The target is the central domain of Saccharomyces cerevisiae transcription elongation factor S-II (TFIIS): LRDQVLKALYDVLAKESEHPPQSILHTAKAIESEMNKVNNCDTNEAAYKARYRIIYSNVISKNNPDLKHKIANGDITPEFLATCDAKDLAPAPLKQKIEEIAKQNLYNAQGATIERS

The starting antibody Fv, numbered sequentially along each chain: VH: QVQLVQSGAEVKKPGASVKVSCKASGYTFTNSYIHWVRQAPGQGLEWMGWIKPKNGNTNYAQKVQGRVTMTADTSTSTAYMDLRSLRSDDTAVYYCARNRSREPFIVWGQGTTVTVSS VL: DIVMTQTPLSLSVTPGQPASISCKSSQSLLEDNRYNFLYWYLQKPGQPPQLLIYEASNRASGVPDRFSGSGSGTDFTLKISRVEAEDVGIYYCMQYLNDTITFGQGTKVEIK

Every structure here, and every gain, loss or lack of effect, is computed rather than measured.

The first trial combines heavy R98→K with light Y35→M and F37→S. On the target, the arginine pairs with E18, the tyrosine lies against Y10 and L25, and the phenylalanine covers P21, Q22 and L25. The set is predicted to be tolerated, and the starting design remains the current lead. Lysine keeps the salt bridge, methionine still meets target Y10, and serine hydrogen-bonds to target Q22, perhaps offsetting the lost packing.

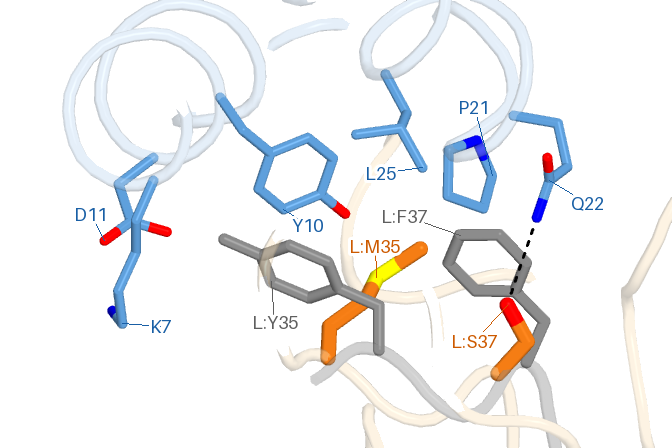
Light Y35→M and F37→S near target Y10, Q22 and L25, with old side chains gray, new ones orange and target residues blue. Dashes in these pictures mark polar contacts in a single prediction; a bond that most other predictions lack is treated as absent in the text.

Trial 2 makes heavy S32→P, beside target E18, with light F37→Y and Y96→T, the latter removing a ring from target P20 and P21. The prediction is that they are damaging. No reliable arrangement of the complex emerges, so no single swap can be blamed.

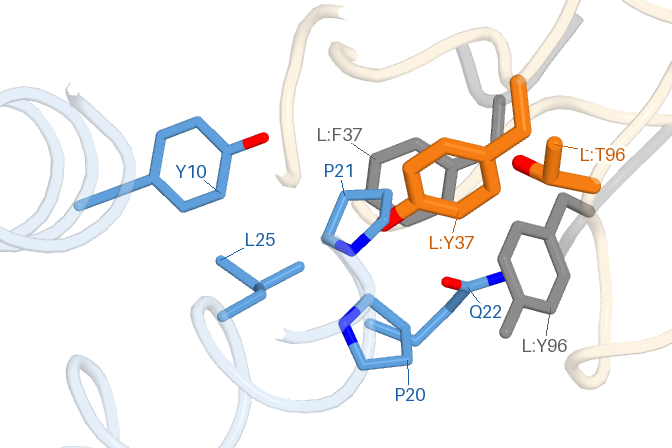
Light F37→Y and Y96→T near target P20, P21 and Q22.

In trial 3, light R34→D, F37→Q and N98→H replace a salt bridge to target D3, the ring over target P21 and a glancing contact with target Q22. They are predicted to be severely damaging. The binding mode is uncertain, though an aspartate facing target D3 could turn attraction into repulsion.

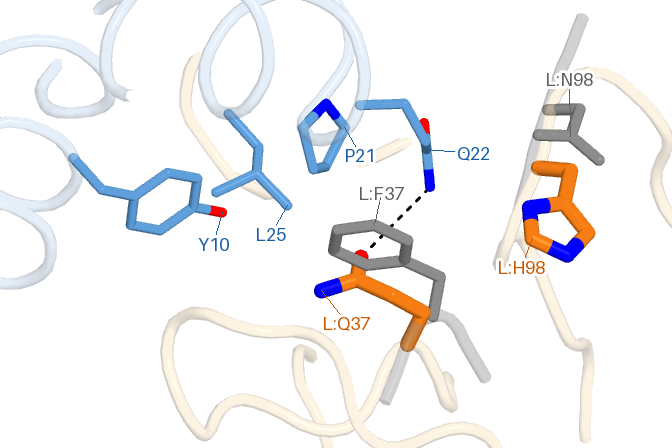
Light F37→Q and N98→H near target P21, Q22 and L25.

Trial 4 tests light Y35→H alone, changing the ring against target Y10 and L25. This swap is predicted to be damaging, and its contacts cannot be assigned. Since methionine is accepted in trial 1, the patch may want a hydrophobic partner more than a ring as such.

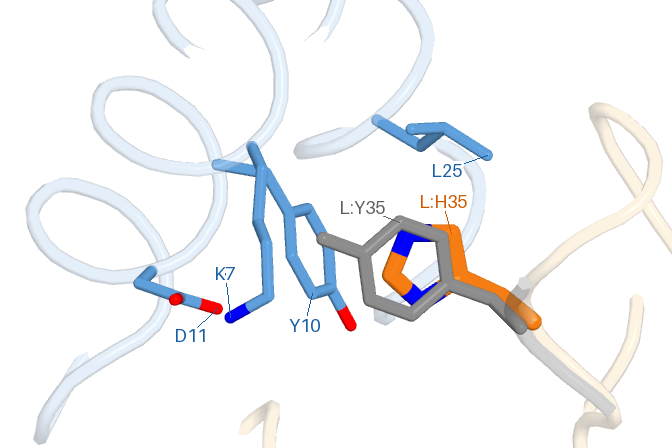
Light Y35→H near target Y10 and L25.

Trial 5 joins heavy N31→K and K52→N, at residues grazing target E18 and H19 respectively, with light D32→G, which removes a salt bridge to target K29. Together they are predicted to be damaging. The modelled complex is too uncertain to show why.

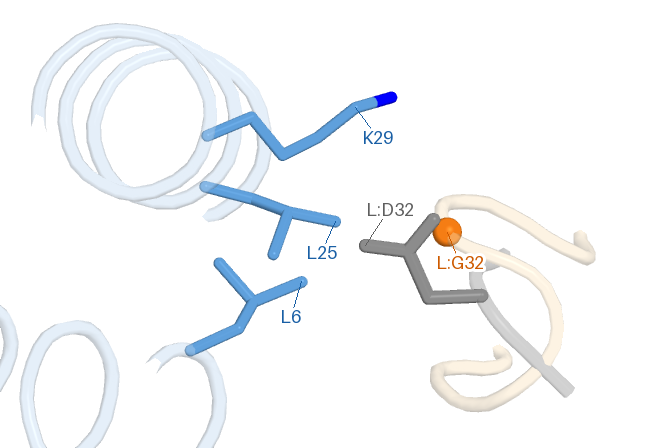
Light D32→G near target L6, L25 and K29.

Trial 6 brings heavy N31→R with light F37→I and L97→T. Of the old residues only the phenylalanine packs closely; the leucine just brushes target Q22. A slightly damaging effect is predicted. The arginine gains a salt bridge to target D66 and a hydrogen bond to target H69, but isoleucine retains only target P21, and that thinner packing may outweigh the gains.

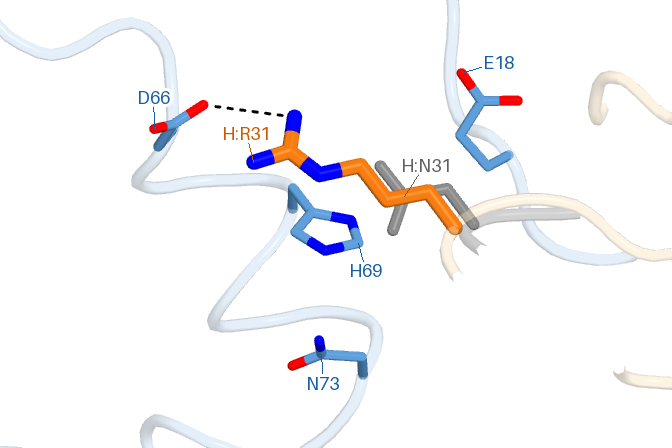
Heavy N31→R near target E18, D66 and H69.

In trial 7, heavy N57→Q, at a residue without lasting target contact, accompanies light D32→E, opposite target K29, and light F37→K, over target P21 and L25. The combination is predicted to be strongly damaging and gives no dependable structure. Placing a charge against nonpolar side chains is one plausible cost.

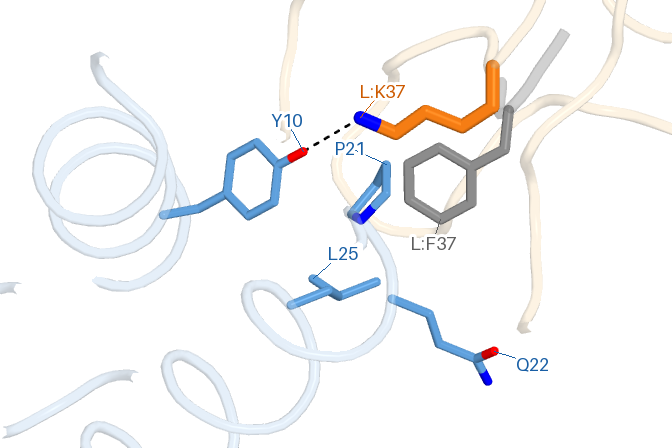
Light F37→K near target P21, Q22 and L25.

Heavy K54→Y, the sole swap of trial 8, gives up a salt bridge to target D75. It is predicted to be tolerated, leaving the current lead unchanged. Tyrosine rests on target N73 and D75 and hydrogen-bonds to the latter, apparently an even exchange.

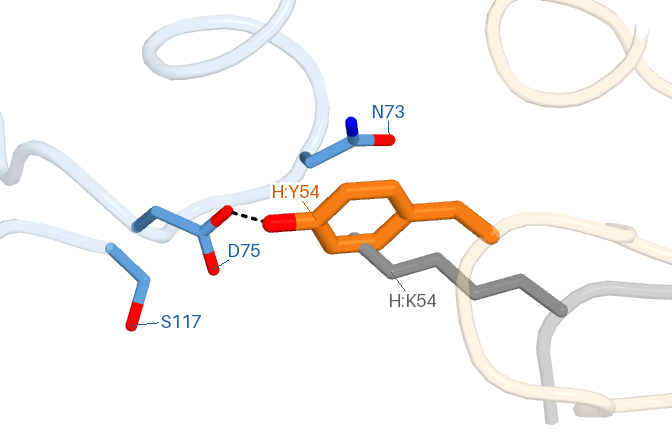
Heavy K54→Y near target N73 and D75.

Trial 9 isolates light D32→G, removing the partner of target K29. The predicted effect is neutral, and the swap is not kept. Glycine makes only faint contacts, but light E31 takes over the salt bridge, which may explain the tolerance. The damage in trial 5 therefore probably involves its heavy swaps or the combination.

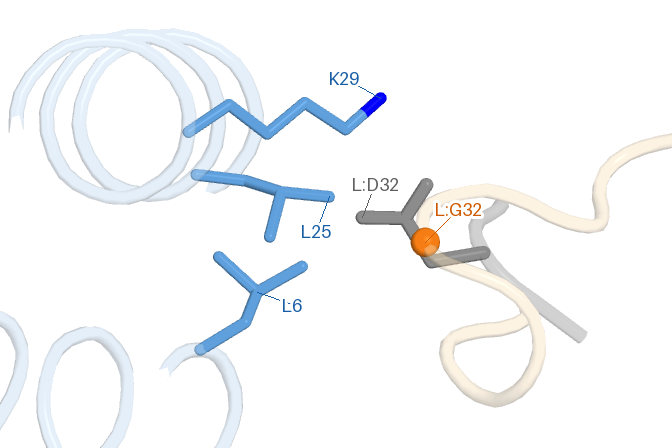
Light D32→G beside target L25 and K29.

Trial 10 combines heavy K52→N, at the edge of target H19, with light Y35→A and Y96→S, taking rings away from target Y10, L25, P20 and P21. This is predicted to be severely damaging. The antibody cannot be placed with confidence, plausibly because two hydrophobic patches lose their cover at once.

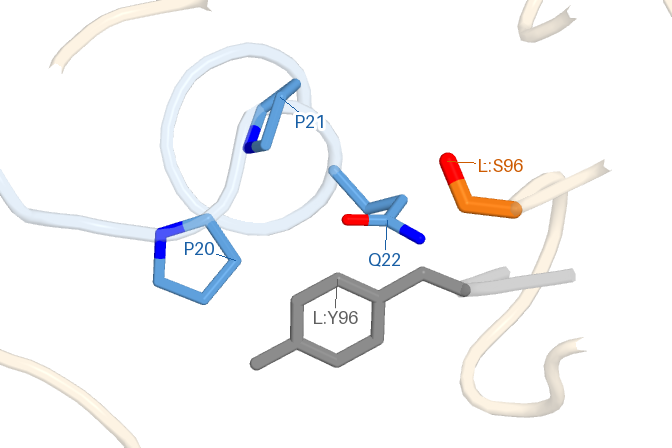
Light Y96→S near target P20, P21 and Q22.

Trial 11 makes heavy Y33→F, K54→Y and S101→T. On the target, the old tyrosine touches P20, the lysine pairs with D75, and the serine sits against A14 while hydrogen-bonding to S17 and H19. Predicted to be strongly advantageous, all three enter the current lead.

Threonine keeps hydrogen bonds to target S17 and H19 and, with its extra methyl group, also reaches P21 and I24. Phenylalanine spreads across target E18, H19 and P20, and its backbone bonds to E18. The new tyrosine meets target N73 and D75. Because heavy K54→Y alone is neutral, the gain probably needs one or both of the other swaps.

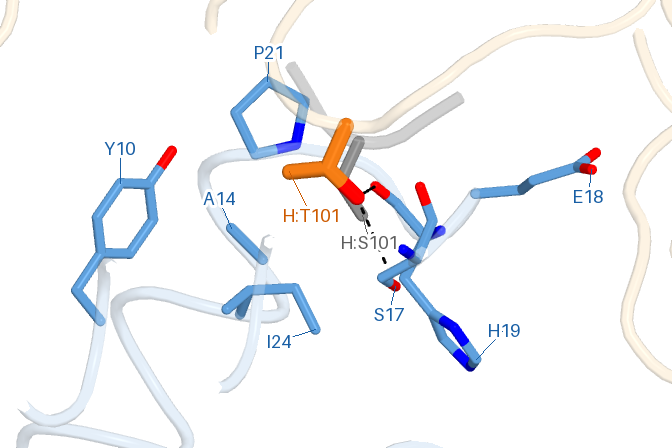
Heavy S101→T among target A14, S17, H19, P21 and I24.

Trial 12 applies heavy S32→R to a residue that now only skims target E18. The swap is predicted to be damaging. Arginine forms a salt bridge with that glutamate, but heavy F33 loses its packing and backbone bond there, suggesting that the new ion pair displaces a better fit.

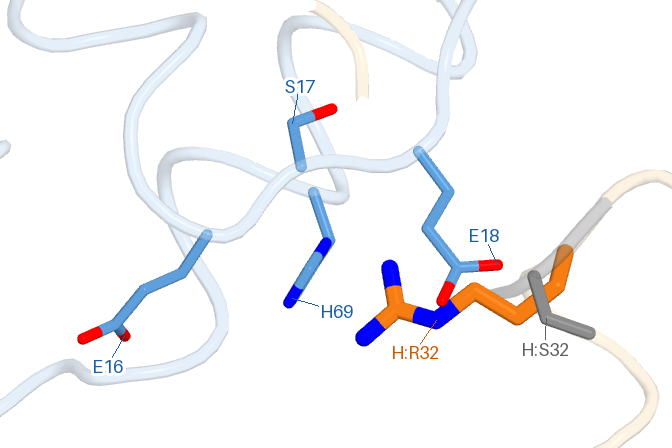
Heavy S32→R near target E16, S17 and E18.

In trial 13, heavy N31→S shortens a residue lying on target H69, heavy N99→A trims one grazing target S17 and E18, and light T100→S alters one without steady contact. The set is predicted to be tolerated and is not adopted. Heavy S31 lets go of target H69 while heavy Y54 picks it up, and heavy T101 loses target I24, so small shifts may cancel.

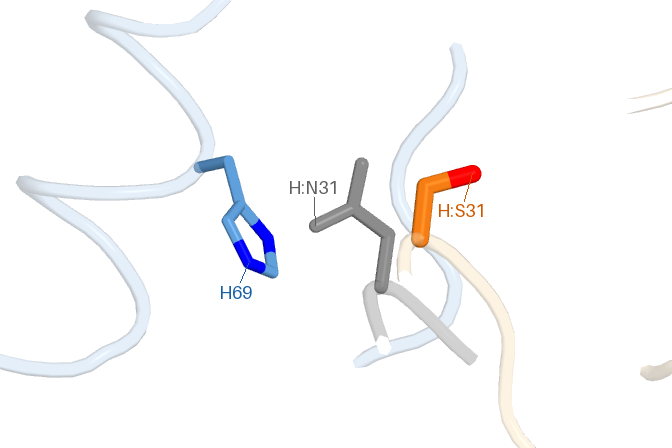
Heavy N31→S near target H69.

Trial 14 takes heavy N99→A by itself, on the fringe of target S17 and E18. Here the prediction is advantageous, and alanine joins the current lead. It remains just as peripheral, and the contacts do not explain the gain.

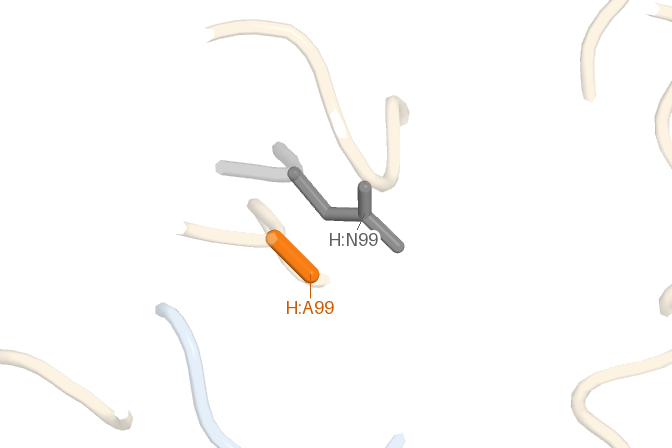
Heavy N99→A, with no target residue close enough to draw.

Trial 15 makes heavy N31→S, K52→N and P53→A. The old asparagine hydrogen-bonds to target H69, the lysine to target H19 and N73, and the proline has no stable target contact. These swaps are predicted to be advantageous and are carried forward. Of those bonds only the one to target N73 survives, while heavy Y54 gains packing on target D75. The loop may settle better, though the individual contributions are unresolved.

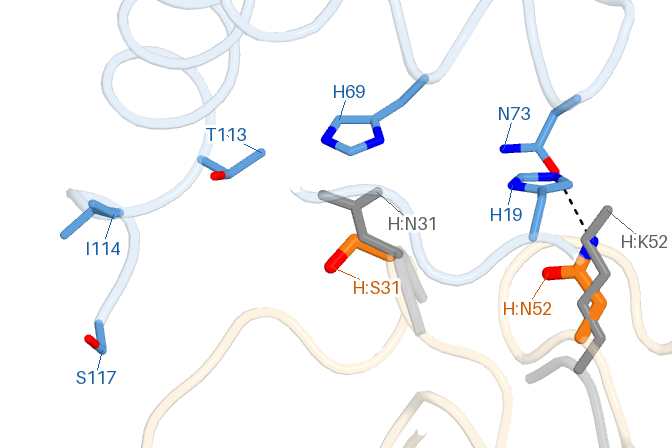
Heavy K52→N and N31→S near target H19, H69 and N73.

Trial 16 combines heavy S31→R and T101→Y with light D32→I. On the target, the serine brushes E18, the threonine nestles among A14, S17, P21 and I24, and the aspartate pairs with K29. The result is predicted to be neutral, so the current lead stands. Tyrosine keeps only target P21 and loses the hydrogen bonds. Arginine reaching target D66 and H69, and isoleucine meeting target L25, may compensate.

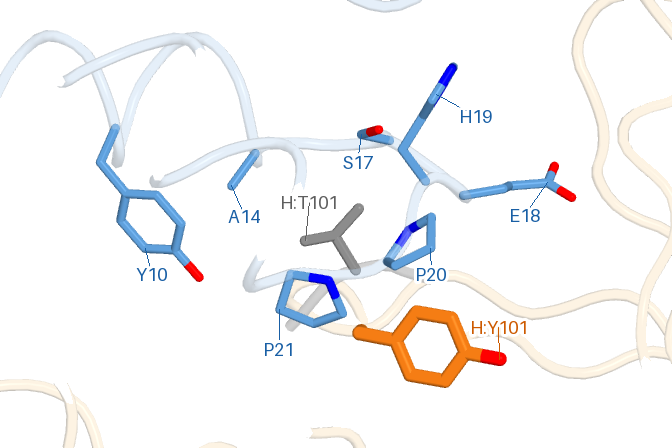
Heavy T101→Y near target A14, S17 and P21.

The best design comes from trial 15 and is predicted to be far better than the start. It carries heavy N31→S, Y33→F, K52→N, P53→A, K54→Y, N99→A and S101→T: VH: QVQLVQSGAEVKKPGASVKVSCKASGYTFTSSFIHWVRQAPGQGLEWMGWINAYNGNTNYAQKVQGRVTMTADTSTSTAYMDLRSLRSDDTAVYYCARARTREPFIVWGQGTTVTVSS VL: DIVMTQTPLSLSVTPGQPASISCKSSQSLLEDNRYNFLYWYLQKPGQPPQLLIYEASNRASGVPDRFSGSGSGTDFTLKISRVEAEDVGIYYCMQYLNDTITFGQGTKVEIK

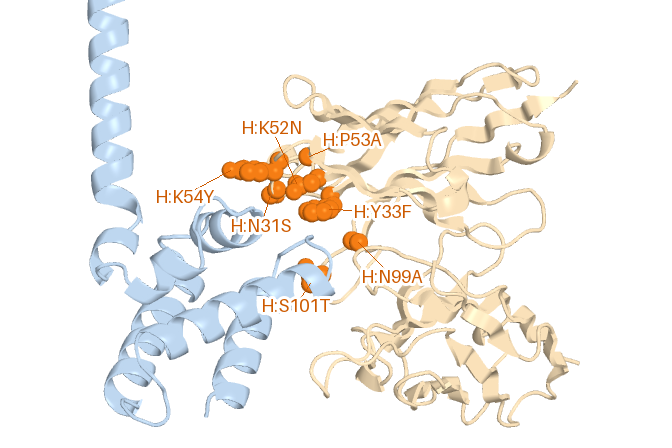
The final complex, with the target pale blue, the antibody pale orange and changed side chains as orange spheres.

The predictions favor a close fit around target S17 to P21: a small hydroxyl-bearing threonine at heavy 101, phenylalanine at heavy 33, and a positive charge at heavy 98 for target E18. Around this core, heavy N52 and Y54 offer hydrogen bonds to target N73 and D75, heavy R100 and R102 pair with target E16 and D11, and alanine is preferred to asparagine at heavy 99.

On the light chain, they favor keeping the hydrophobic cover that Y35, F37 and Y96 give to target Y10, L25, P20 and P21. Light R34 and D32 supply charges for target D3 and K29, though the aspartate is dispensable. The swaps to avoid are histidine at light 35, arginine at heavy 32 and, on evidence from combinations only, a charge at light 37, an acid at light 34 or a small residue at light 96.